How do you grip a surface that is both oily and charged? That is the problem posed by this site on an anti-sigma factor antagonist from Alphaproteobacteria. Its helices present leucine, valine and methionine side chains alongside arginines and a lysine, so a binder has to cover hydrocarbon while leaving the charges water or a suitable partner. Our binder is a nanobody. Every structure and binding effect described here is computed, and none is measured.

The target: MNMTEEMRGEVLVLRLAEARLDASKAPALREELIRRVEAGHDRIVLDLSATEFMDSSGLGALVSGLKRMGARGTLAIAGAQGAVARLFQLTRMDRVFALHPSTDAALAQFGV

The starting nanobody: EVQLVESGGGLVQAGGSLRLSCVASGITLEDSVNAWYRQPPGNERDWVATILEDVTVYADSVKGRFTVSRDNAKNTLYLQMNSLEPEDTATYYCWDLLADIWGQGTLVTVSS

In silico complex, binder last:
């Protein structure tokens, strides 16, 4: 999985470097998100600005991460654009995930 | 061939309940995003509810009264509608993201 990570204060920033988030990549993303939640990260920004396509498998991976965090954690989505942003809107998952235009915008919500 | 077939509509008095079903063939609902929409007489089709895995989201007008669910063993999507109001009168459609198909619809009429 092409992904970088950095800590910004108490917030873990994950930058996905995958152009497509479909059935071929979704299992790996699910695993990476769950691993970090289980390691104790409860404030995560996932930057999707490099992702050009996502399908229901990709959305399912995000849902798994969100569920594992529970009510006390936050999984913010940053930089979704084009077809990816349209998928959130079409499925109404924009009402489930906190969407931000950029990682900097998401970090501002955390006070970072 | 991929097909969605709604059923369970009918005439009900205000305050009553109905359960709609949408049986899928040719596609597995578990792998997709599913939604219910409704089209009131003379109006556009409106979003009602979405389900992805076990995450659900609702239009504000139905939240707390309607429940979407999925039985993966029966490959069936459900909409439980409680505390029905005359404004809920519409043809109800199910939708599947992966196949991008709609059912034929089932009419719900709520009398005052």
């Amino acid at each position: 999985m092409n992904m970088t990570e950095e800590m910004r204060g108490e917030v873990l920033v994950l930058r996905l470097a995958e152009a497509r988030l479909d059935a071929s990549k979704a299992p790996a993303l699910r695993e990476e998100l769950i691993r970090r939640v289980e390691a104790g990260h409860d404030r995560i920004v996932l930057d999707l600005s490099a992702t050009e396509f996502m399908d229901s498998s990709g959305l399912g991976a995000l849902v798994s991460g969100l569920k594992r965090m529970g009510a006390r954690g936050t999984l913010a989505i940053a930089g979704a654009q084009g077809a990816v942003a349209r998928l959130f809107q079409l499925t109404r998952m924009d009402r489930v995930f906190a969407l931000h235009p950029s990682t900097d915008a998401a970090l501002a919500q955390f006070g970072v | 061939e991929v097909q969605l077939v709604e059923s369970g509509g009918g005439l009900v008095q205000a305050g009553g309940s109905l359960r709609l079903s949408c049986v899928a063939s040719g596609i597995t609902l578990e792998d997709s995003v599913n939604a219910w929409y409704r089209q009131p007489p003379g109006n556009e089709r409106d979003w009602v509810a979405t389900i992805l895995e076990d995450v659900t989201v609702y239009a504000d007008s139905v939240k707390g009264r309607f429940t979407v669910s999925r039985d993966n063993a029966k490959n069936t999507l459900y909409l439980q509608m409680n505390s029905l109001e005359p404004e809920d009168t519409a043809t109800y459609y199910c939708w599947d993201l992966l196949a991008d198909i709609w059912g034929q619809g089932t009419l719900v009429t709520v009398s005052s």

Residues are numbered sequentially along each chain, without an antibody numbering scheme. Substitutions are always in the nanobody, and the residues they contact belong to the target. Each mutant is built from and compared with the template, the best design so far.

Leu52, in the CDR2 loop, rests against the target's Leu59, Val63 and Met93. If Leu52→Asn were adopted, would it be worth keeping?

Prediction: No, binding declines sharply, and the mutant has no reliable placement on the target. Asparagine is close to leucine in size, but its amide needs hydrogen bonds that this oily patch probably cannot supply.

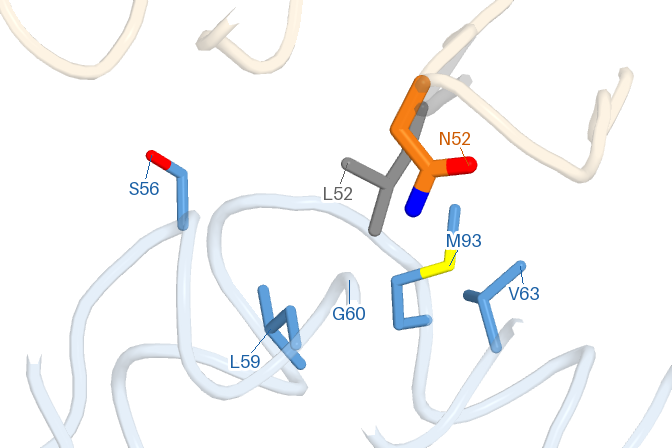
Leu52→Asn, laid onto the template's pose near Leu59, Val63 and Met93, with the old side chain gray, the new one orange and target residues blue. Only one of the repeated predictions is pictured each time, with dashes for its possible hydrogen bonds; the description keeps to bonds found in a majority of the models.

Nearby in CDR2, Val55 leans on the target's Val63 and Val96. How is binding affected by Leu52→Ile together with Val55→Ile?

Prediction: Negatively. Ile52 keeps leucine's partners, while Ile55 touches Val63 and Lys67 but no longer Val96. Both positions remain hydrophobic, which suggests that shape matters too, though either substitution could be responsible.

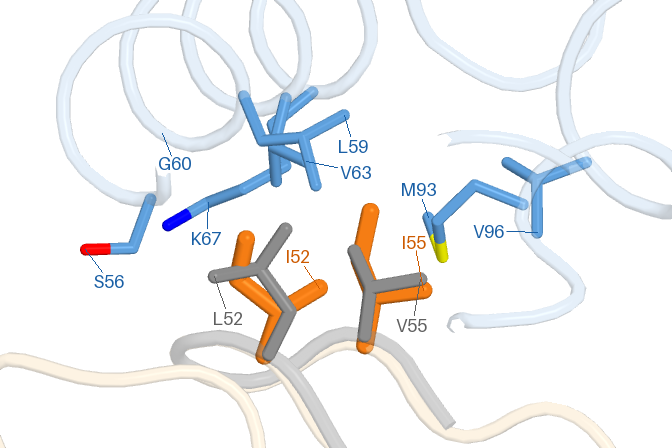
Leu52→Ile and Val55→Ile near the target's Leu59, Val63, Lys67, Met93 and Val96.

In CDR2, Thr50 touches the target's Thr91 and hydrogen-bonds to its backbone, and Val57 sits against Arg95 and Val96. Leu97, in CDR3, meets Leu87 and Thr91. True or false: Thr50→Glu, Val57→Tyr and Leu97→Pro together would boost affinity.

Prediction: False; affinity drops steeply, and no dependable complex emerges. A charge beside a backbone, a bulky ring and a constrained loop are all plausible culprits.

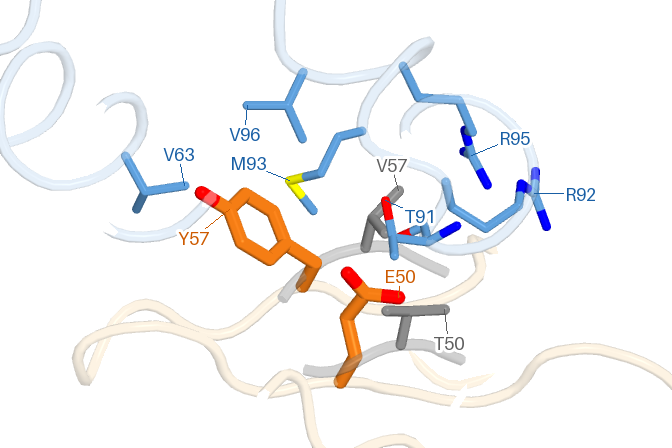
Thr50→Glu and Val57→Tyr near the target's Thr91, Arg92, Arg95 and Val96.

Asp54, in CDR2, forms a salt bridge with the target's Lys67, while Leu52 and Leu97 cover hydrophobic side chains. What is the effect of Leu52→Glu, Asp54→Tyr and Leu97→Gln?

Prediction: Negative, and strongly so. The mutant finds no convincing pose. It gives up a charge pair and puts polar groups where both leucines were, any of which might hurt.

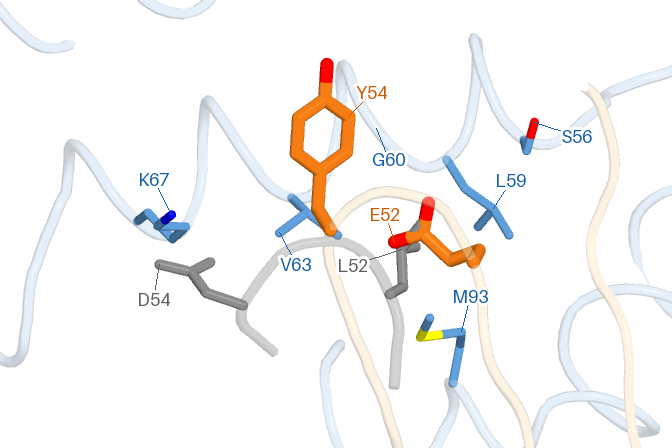
Leu52→Glu and Asp54→Tyr near the target's Leu59, Val63, Lys67 and Met93.

Would Val57→Met, on its own at the contact with the target's Arg95 and Val96, be worth keeping?

Prediction: No, binding falls off badly, leaving the nanobody's position uncertain. Methionine is hydrophobic too, so the likely trouble is its length in a spot that suits compact valine.

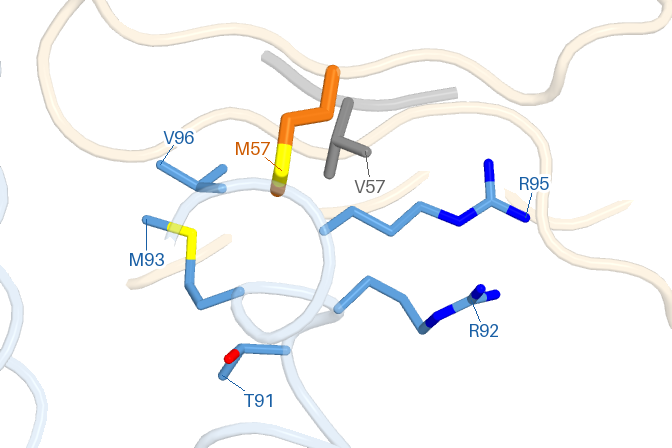
Val57→Met near the target's Arg92, Met93, Arg95 and Val96.

Ser32, in CDR1, grazes the target's Ser56. In CDR2, Thr50 bonds to Thr91, and the backbone of Tyr58 bonds to Arg95. How does binding respond to Ser32→His, Thr50→Leu and Tyr58→Lys?

Prediction: Very negatively, with no trustworthy pose. Leucine lacks threonine's hydroxyl, and lysine adds positive charge near the target's arginines. Either could contribute, as could the histidine.

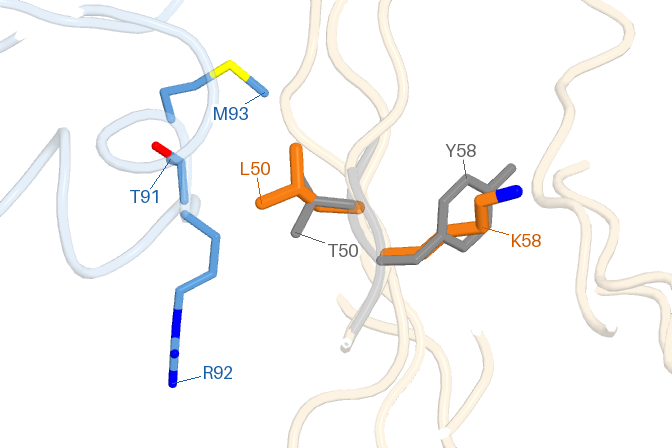
Thr50→Leu and Tyr58→Lys, laid onto the template's pose near the target's Thr91, Arg92 and Met93.

Leu98, in CDR3, only brushes the target's Ser56, while Leu52 holds the oily patch and Tyr58 bonds to Arg95. True or false: Leu52→His, Tyr58→Leu and Leu98→Val would raise affinity.

Prediction: False; affinity goes far down, and the complex cannot be modelled with confidence. A polar ring at 52 is a reasonable suspect given the asparagine result, but this mutant cannot assign blame.

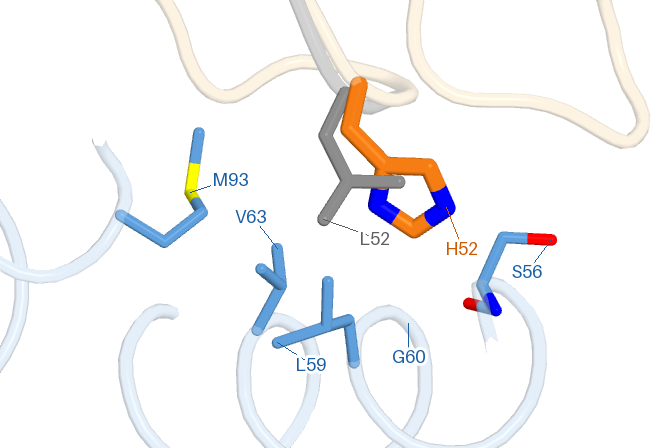
Leu52→His, laid onto the template's pose near the target's Leu59, Val63 and Met93.

What is the effect of Leu98→Val alone, at that glancing contact with the target's Ser56?

Prediction: Positive, and this mutant becomes the template. Valine also makes only faint contact with Ser56, so the contacts do not explain the gain. The result does suggest that the previous mutant suffered from its changes at 52 or 58.

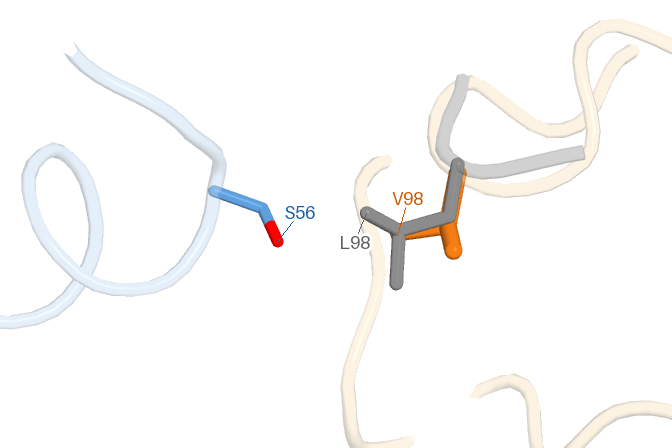
Leu98→Val beside the target's Ser56.

In CDR3, Trp95 lies against the target's Leu90, and Leu97 against Leu87. If Trp95→Met and Leu97→Thr were adopted, would they be worth keeping?

Prediction: No, binding declines severely, and no clear binding mode remains. Both replacements are smaller and threonine is more polar, so the pair probably covers the target's leucines less well.

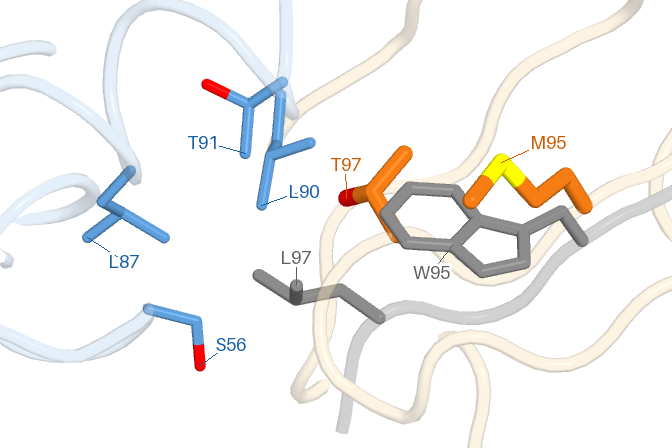
Trp95→Met and Leu97→Thr near the target's Leu87, Leu90 and Thr91.

Val33, in CDR1, touches the target's Thr91, and Val57 touches Arg95 and Val96. How is binding affected by Val33→Leu with Val57→Tyr?

Prediction: Very negatively, and the nanobody shifts. Tyr57 keeps valine's partners, but Leu33 now meets Val63 and Met93. The nanobody's Tyr37 replaces Thr50 in bonding to Thr91's backbone, and Leu52 leaves Leu59. Glu53 swaps its salt bridge from the target's Arg30 to Lys67, which also bonds to the backbone of the nanobody's Glu30. The added bulk seems to force a poorer arrangement, despite the new bonds.

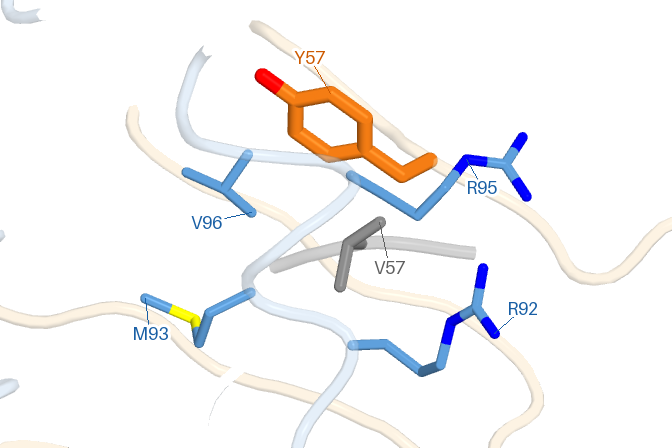
Val57→Tyr near the target's Arg92, Met93, Arg95 and Val96.

In the template, CDR2's Glu53 pairs with the target's Arg30, Val55 contacts Val63, Lys67 and Val96, and Leu97 contacts Leu87. True or false: Glu53→Asp, Val55→Ile and Leu97→Tyr would boost affinity.

Prediction: False; affinity goes down. Ile55 keeps the same neighbors, and Tyr97 reaches Thr91 as well as Leu87. Asp53 pairs with Lys67 instead of Arg30, perhaps because it is too short to span the original gap.

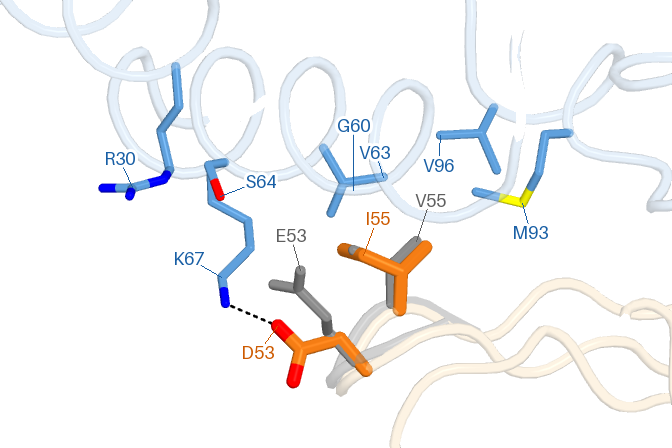
Glu53→Asp and Val55→Ile near the target's Arg30, Val63, Lys67 and Val96.

Starting from the same contacts with the target's Arg30 and Leu87, what is the effect of Glu53→Asp with Leu97→Phe?

Prediction: Negative. Asp53 loses the salt bridge and merely skims Val63 and Lys67. Phe97 spreads over Ser56, Leu87 and Thr91, but the nanobody's Trp95 comes off Leu90. This mutant and the previous one both combine a shorter acid with an aromatic ring, so the two effects cannot be separated.

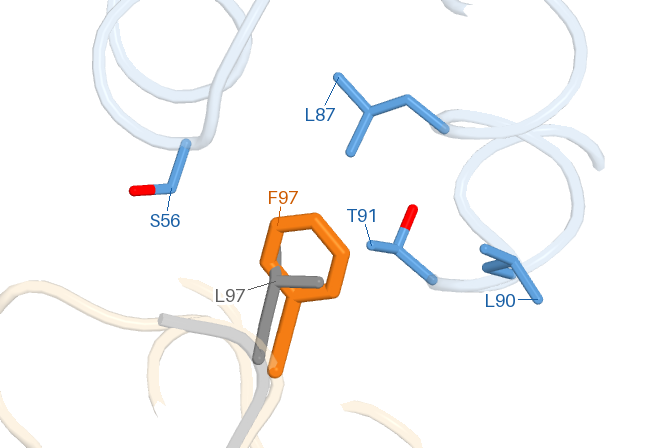
Leu97→Phe near the target's Ser56, Leu87, Leu90 and Thr91.

The nanobody's Glu30, in CDR1, has no lasting contact with the target. Would Glu30→Arg be worth keeping?

Prediction: Not especially; binding barely changes, and the template stays. The arginine finds no steady partner either, which is probably why a full charge reversal matters so little.

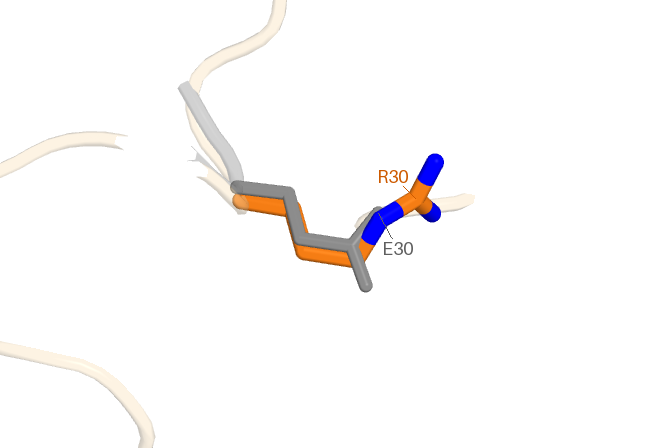
Glu30→Arg, with no target residue close enough to be drawn.

Leu52 now rests on the target's Leu59 and Val63, Glu53 pairs with Arg30, and Val98 grazes Ser56. How is binding affected by Leu52→His, Glu53→Asp and Val98→Phe?

Prediction: Very negatively, with no settled pose. The changes at 52 and 53 have each appeared in weaker mutants already and may be costly again, which leaves phenylalanine's role unknown.

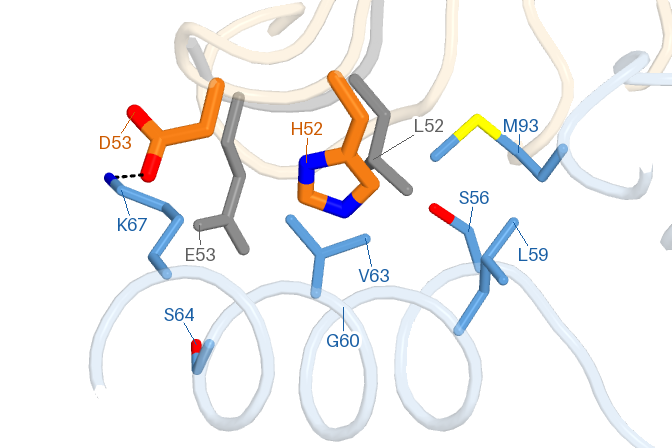
Leu52→His and Glu53→Asp near the target's Leu59, Val63, Lys67 and Met93.

True or false: Val57→Tyr by itself, at the contact with the target's Arg95 and Val96, would boost affinity.

Prediction: False; affinity plunges, and the docking becomes unreliable. Tyrosine alone is therefore enough for a large loss. Taken with methionine, it suggests that position 57 has little spare room.

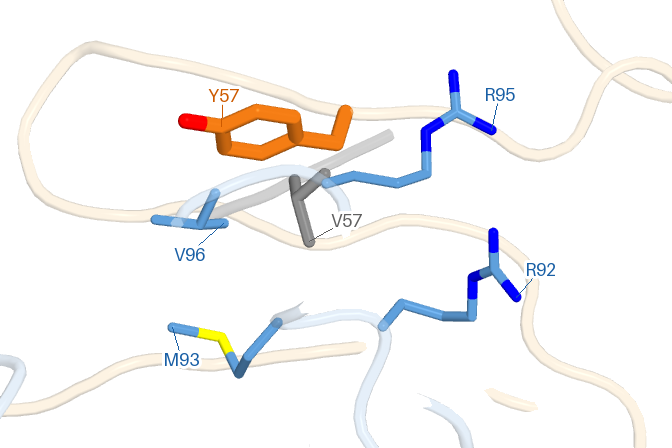
Val57→Tyr near the target's Met93, Arg95 and Val96.

Val98 lies at the fringe of the target's Ser56, while the nanobody's Glu30 and CDR3's Ala99 make no steady contact. What is the effect of Glu30→Arg, Val98→Glu and Ala99→Gly?

Prediction: Positive, and all three pass into the template. Glu98 settles against Ser56 and hydrogen-bonds to both its side chain and its backbone, despite the like charge of the target's Asp55 nearby. Arg30 and Gly99 on the nanobody remain without steady partners. The new bonds are an appealing explanation, since the arginine was neutral alone, but glycine's flexibility or the combination may matter too.

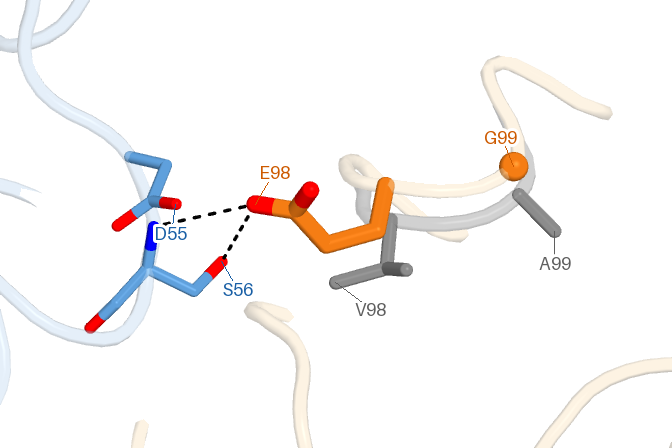
Val98→Glu and Ala99→Gly near the target's Asp55 and Ser56.

In this template, CDR1's Asp31 and Ser32 both make only marginal contact with the target's Ser56. If Asp31→Glu and Ser32→Asp were adopted, would they be worth keeping?

Prediction: Yes, binding improves, and the template takes both. Neither new residue does more than brush Ser56. Elsewhere, Tyr58 regains its backbone hydrogen bond to Arg95, which had lapsed, while Val57 loses touch with Val96. The benefit may be indirect, as the local contacts do not account for it.

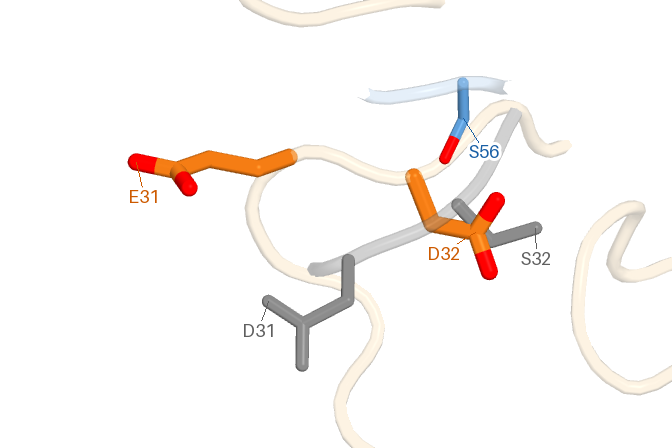
Asp31→Glu and Ser32→Asp beside the target's Ser56.

Thr50 still hydrogen-bonds to the backbone of the target's Thr91. How is binding affected by Thr50→Ile?

Prediction: Very negatively, and no credible pose is found. Isoleucine keeps threonine's branching but has an ethyl group in place of the hydroxyl. The lost bond, the added bulk or both are the likely cause, consistent with the mutants carrying glutamate or leucine here.

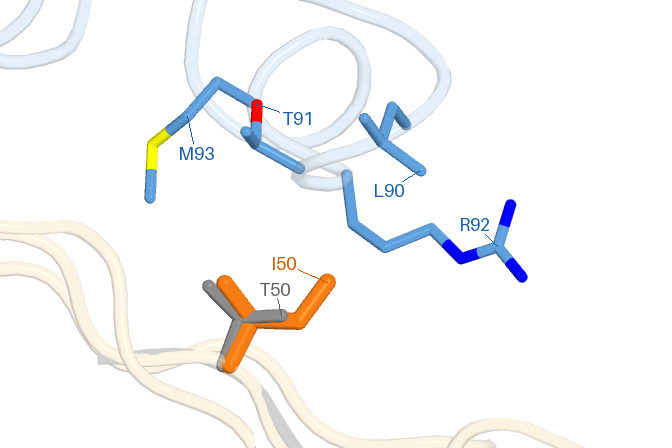
Thr50→Ile, laid onto the template's pose near the target's Leu90, Thr91, Arg92 and Met93.

Leu52 covers the target's Leu59 and Val63, and Glu98 bonds to Ser56. True or false: Leu52→Arg with Glu98→Pro would boost affinity.

Prediction: False; affinity falls a long way, with no well-defined complex. Arginine brings charge to the oily patch, and proline cannot make glutamate's hydrogen bonds. Either could be damaging.

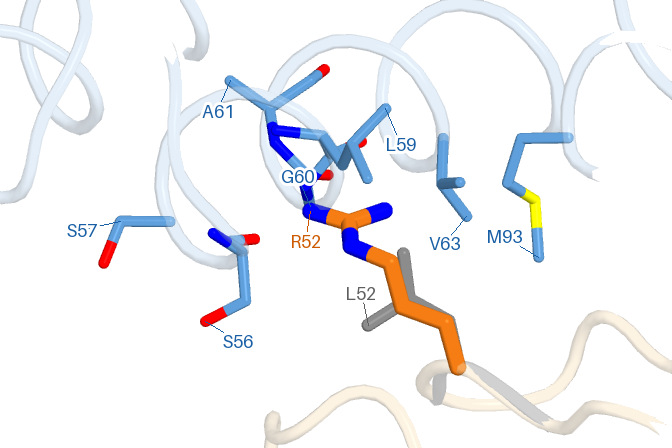
Leu52→Arg, laid onto the template's pose near the target's Ser56, Leu59, Val63 and Met93.

The best design overall carries Glu30→Arg, Asp31→Glu, Ser32→Asp, Leu98→Glu and Ala99→Gly. It is predicted to bind far better than the starting nanobody, with a confidently modelled interface.

Its sequence: EVQLVESGGGLVQAGGSLRLSCVASGITLREDVNAWYRQPPGNERDWVATILEDVTVYADSVKGRFTVSRDNAKNTLYLQMNSLEPEDTATYYCWDLEGDIWGQGTLVTVSS

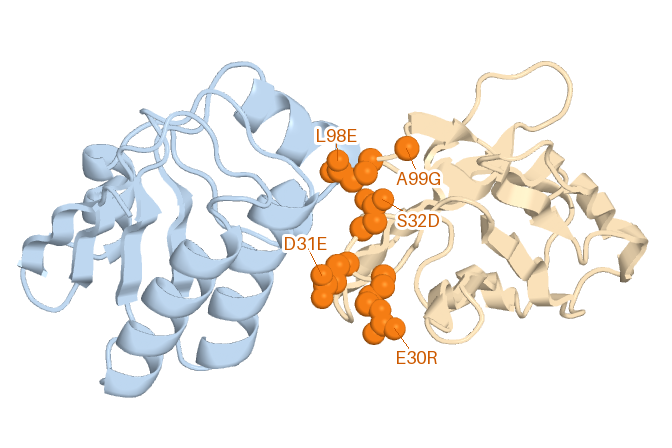
The whole final complex, with the target pale blue, the nanobody pale orange and the side chains that differ from the start shown as orange spheres.

So what does this target want? The predictions favor a closely fitted CDR2: leucine at 52 against the target's Leu59 and Val63, compact valine at 57 against Arg95, and threonine at 50 bonding to the backbone of Thr91. Each of these has support from a single substitution. With less direct evidence, they favor hydrophobic cover from the nanobody's Val33 on Thr91, Val55 on Val63 and Val96, Trp95 on Leu90 and Leu97 on Leu87.

Around that core, the modelled interface answers the target's positive charges with acids: Glu53 for Arg30, Asp54 for Lys67 and the framework's Asp60 for Arg95. The framework's Trp47 lies against Arg92 and Arg95, although neither it nor Asp60 is varied here. The predicted gains come at the margins near the target's Ser56, in designs with a hydrogen-bonding glutamate at 98 and acids at 31 and 32.

The predictions argue against polar or charged groups at 52, larger side chains at 57 and replacing the threonine at 50. They also give reason for caution about shortening Glu53 or exchanging Leu97, though those changes appear only in combination with others.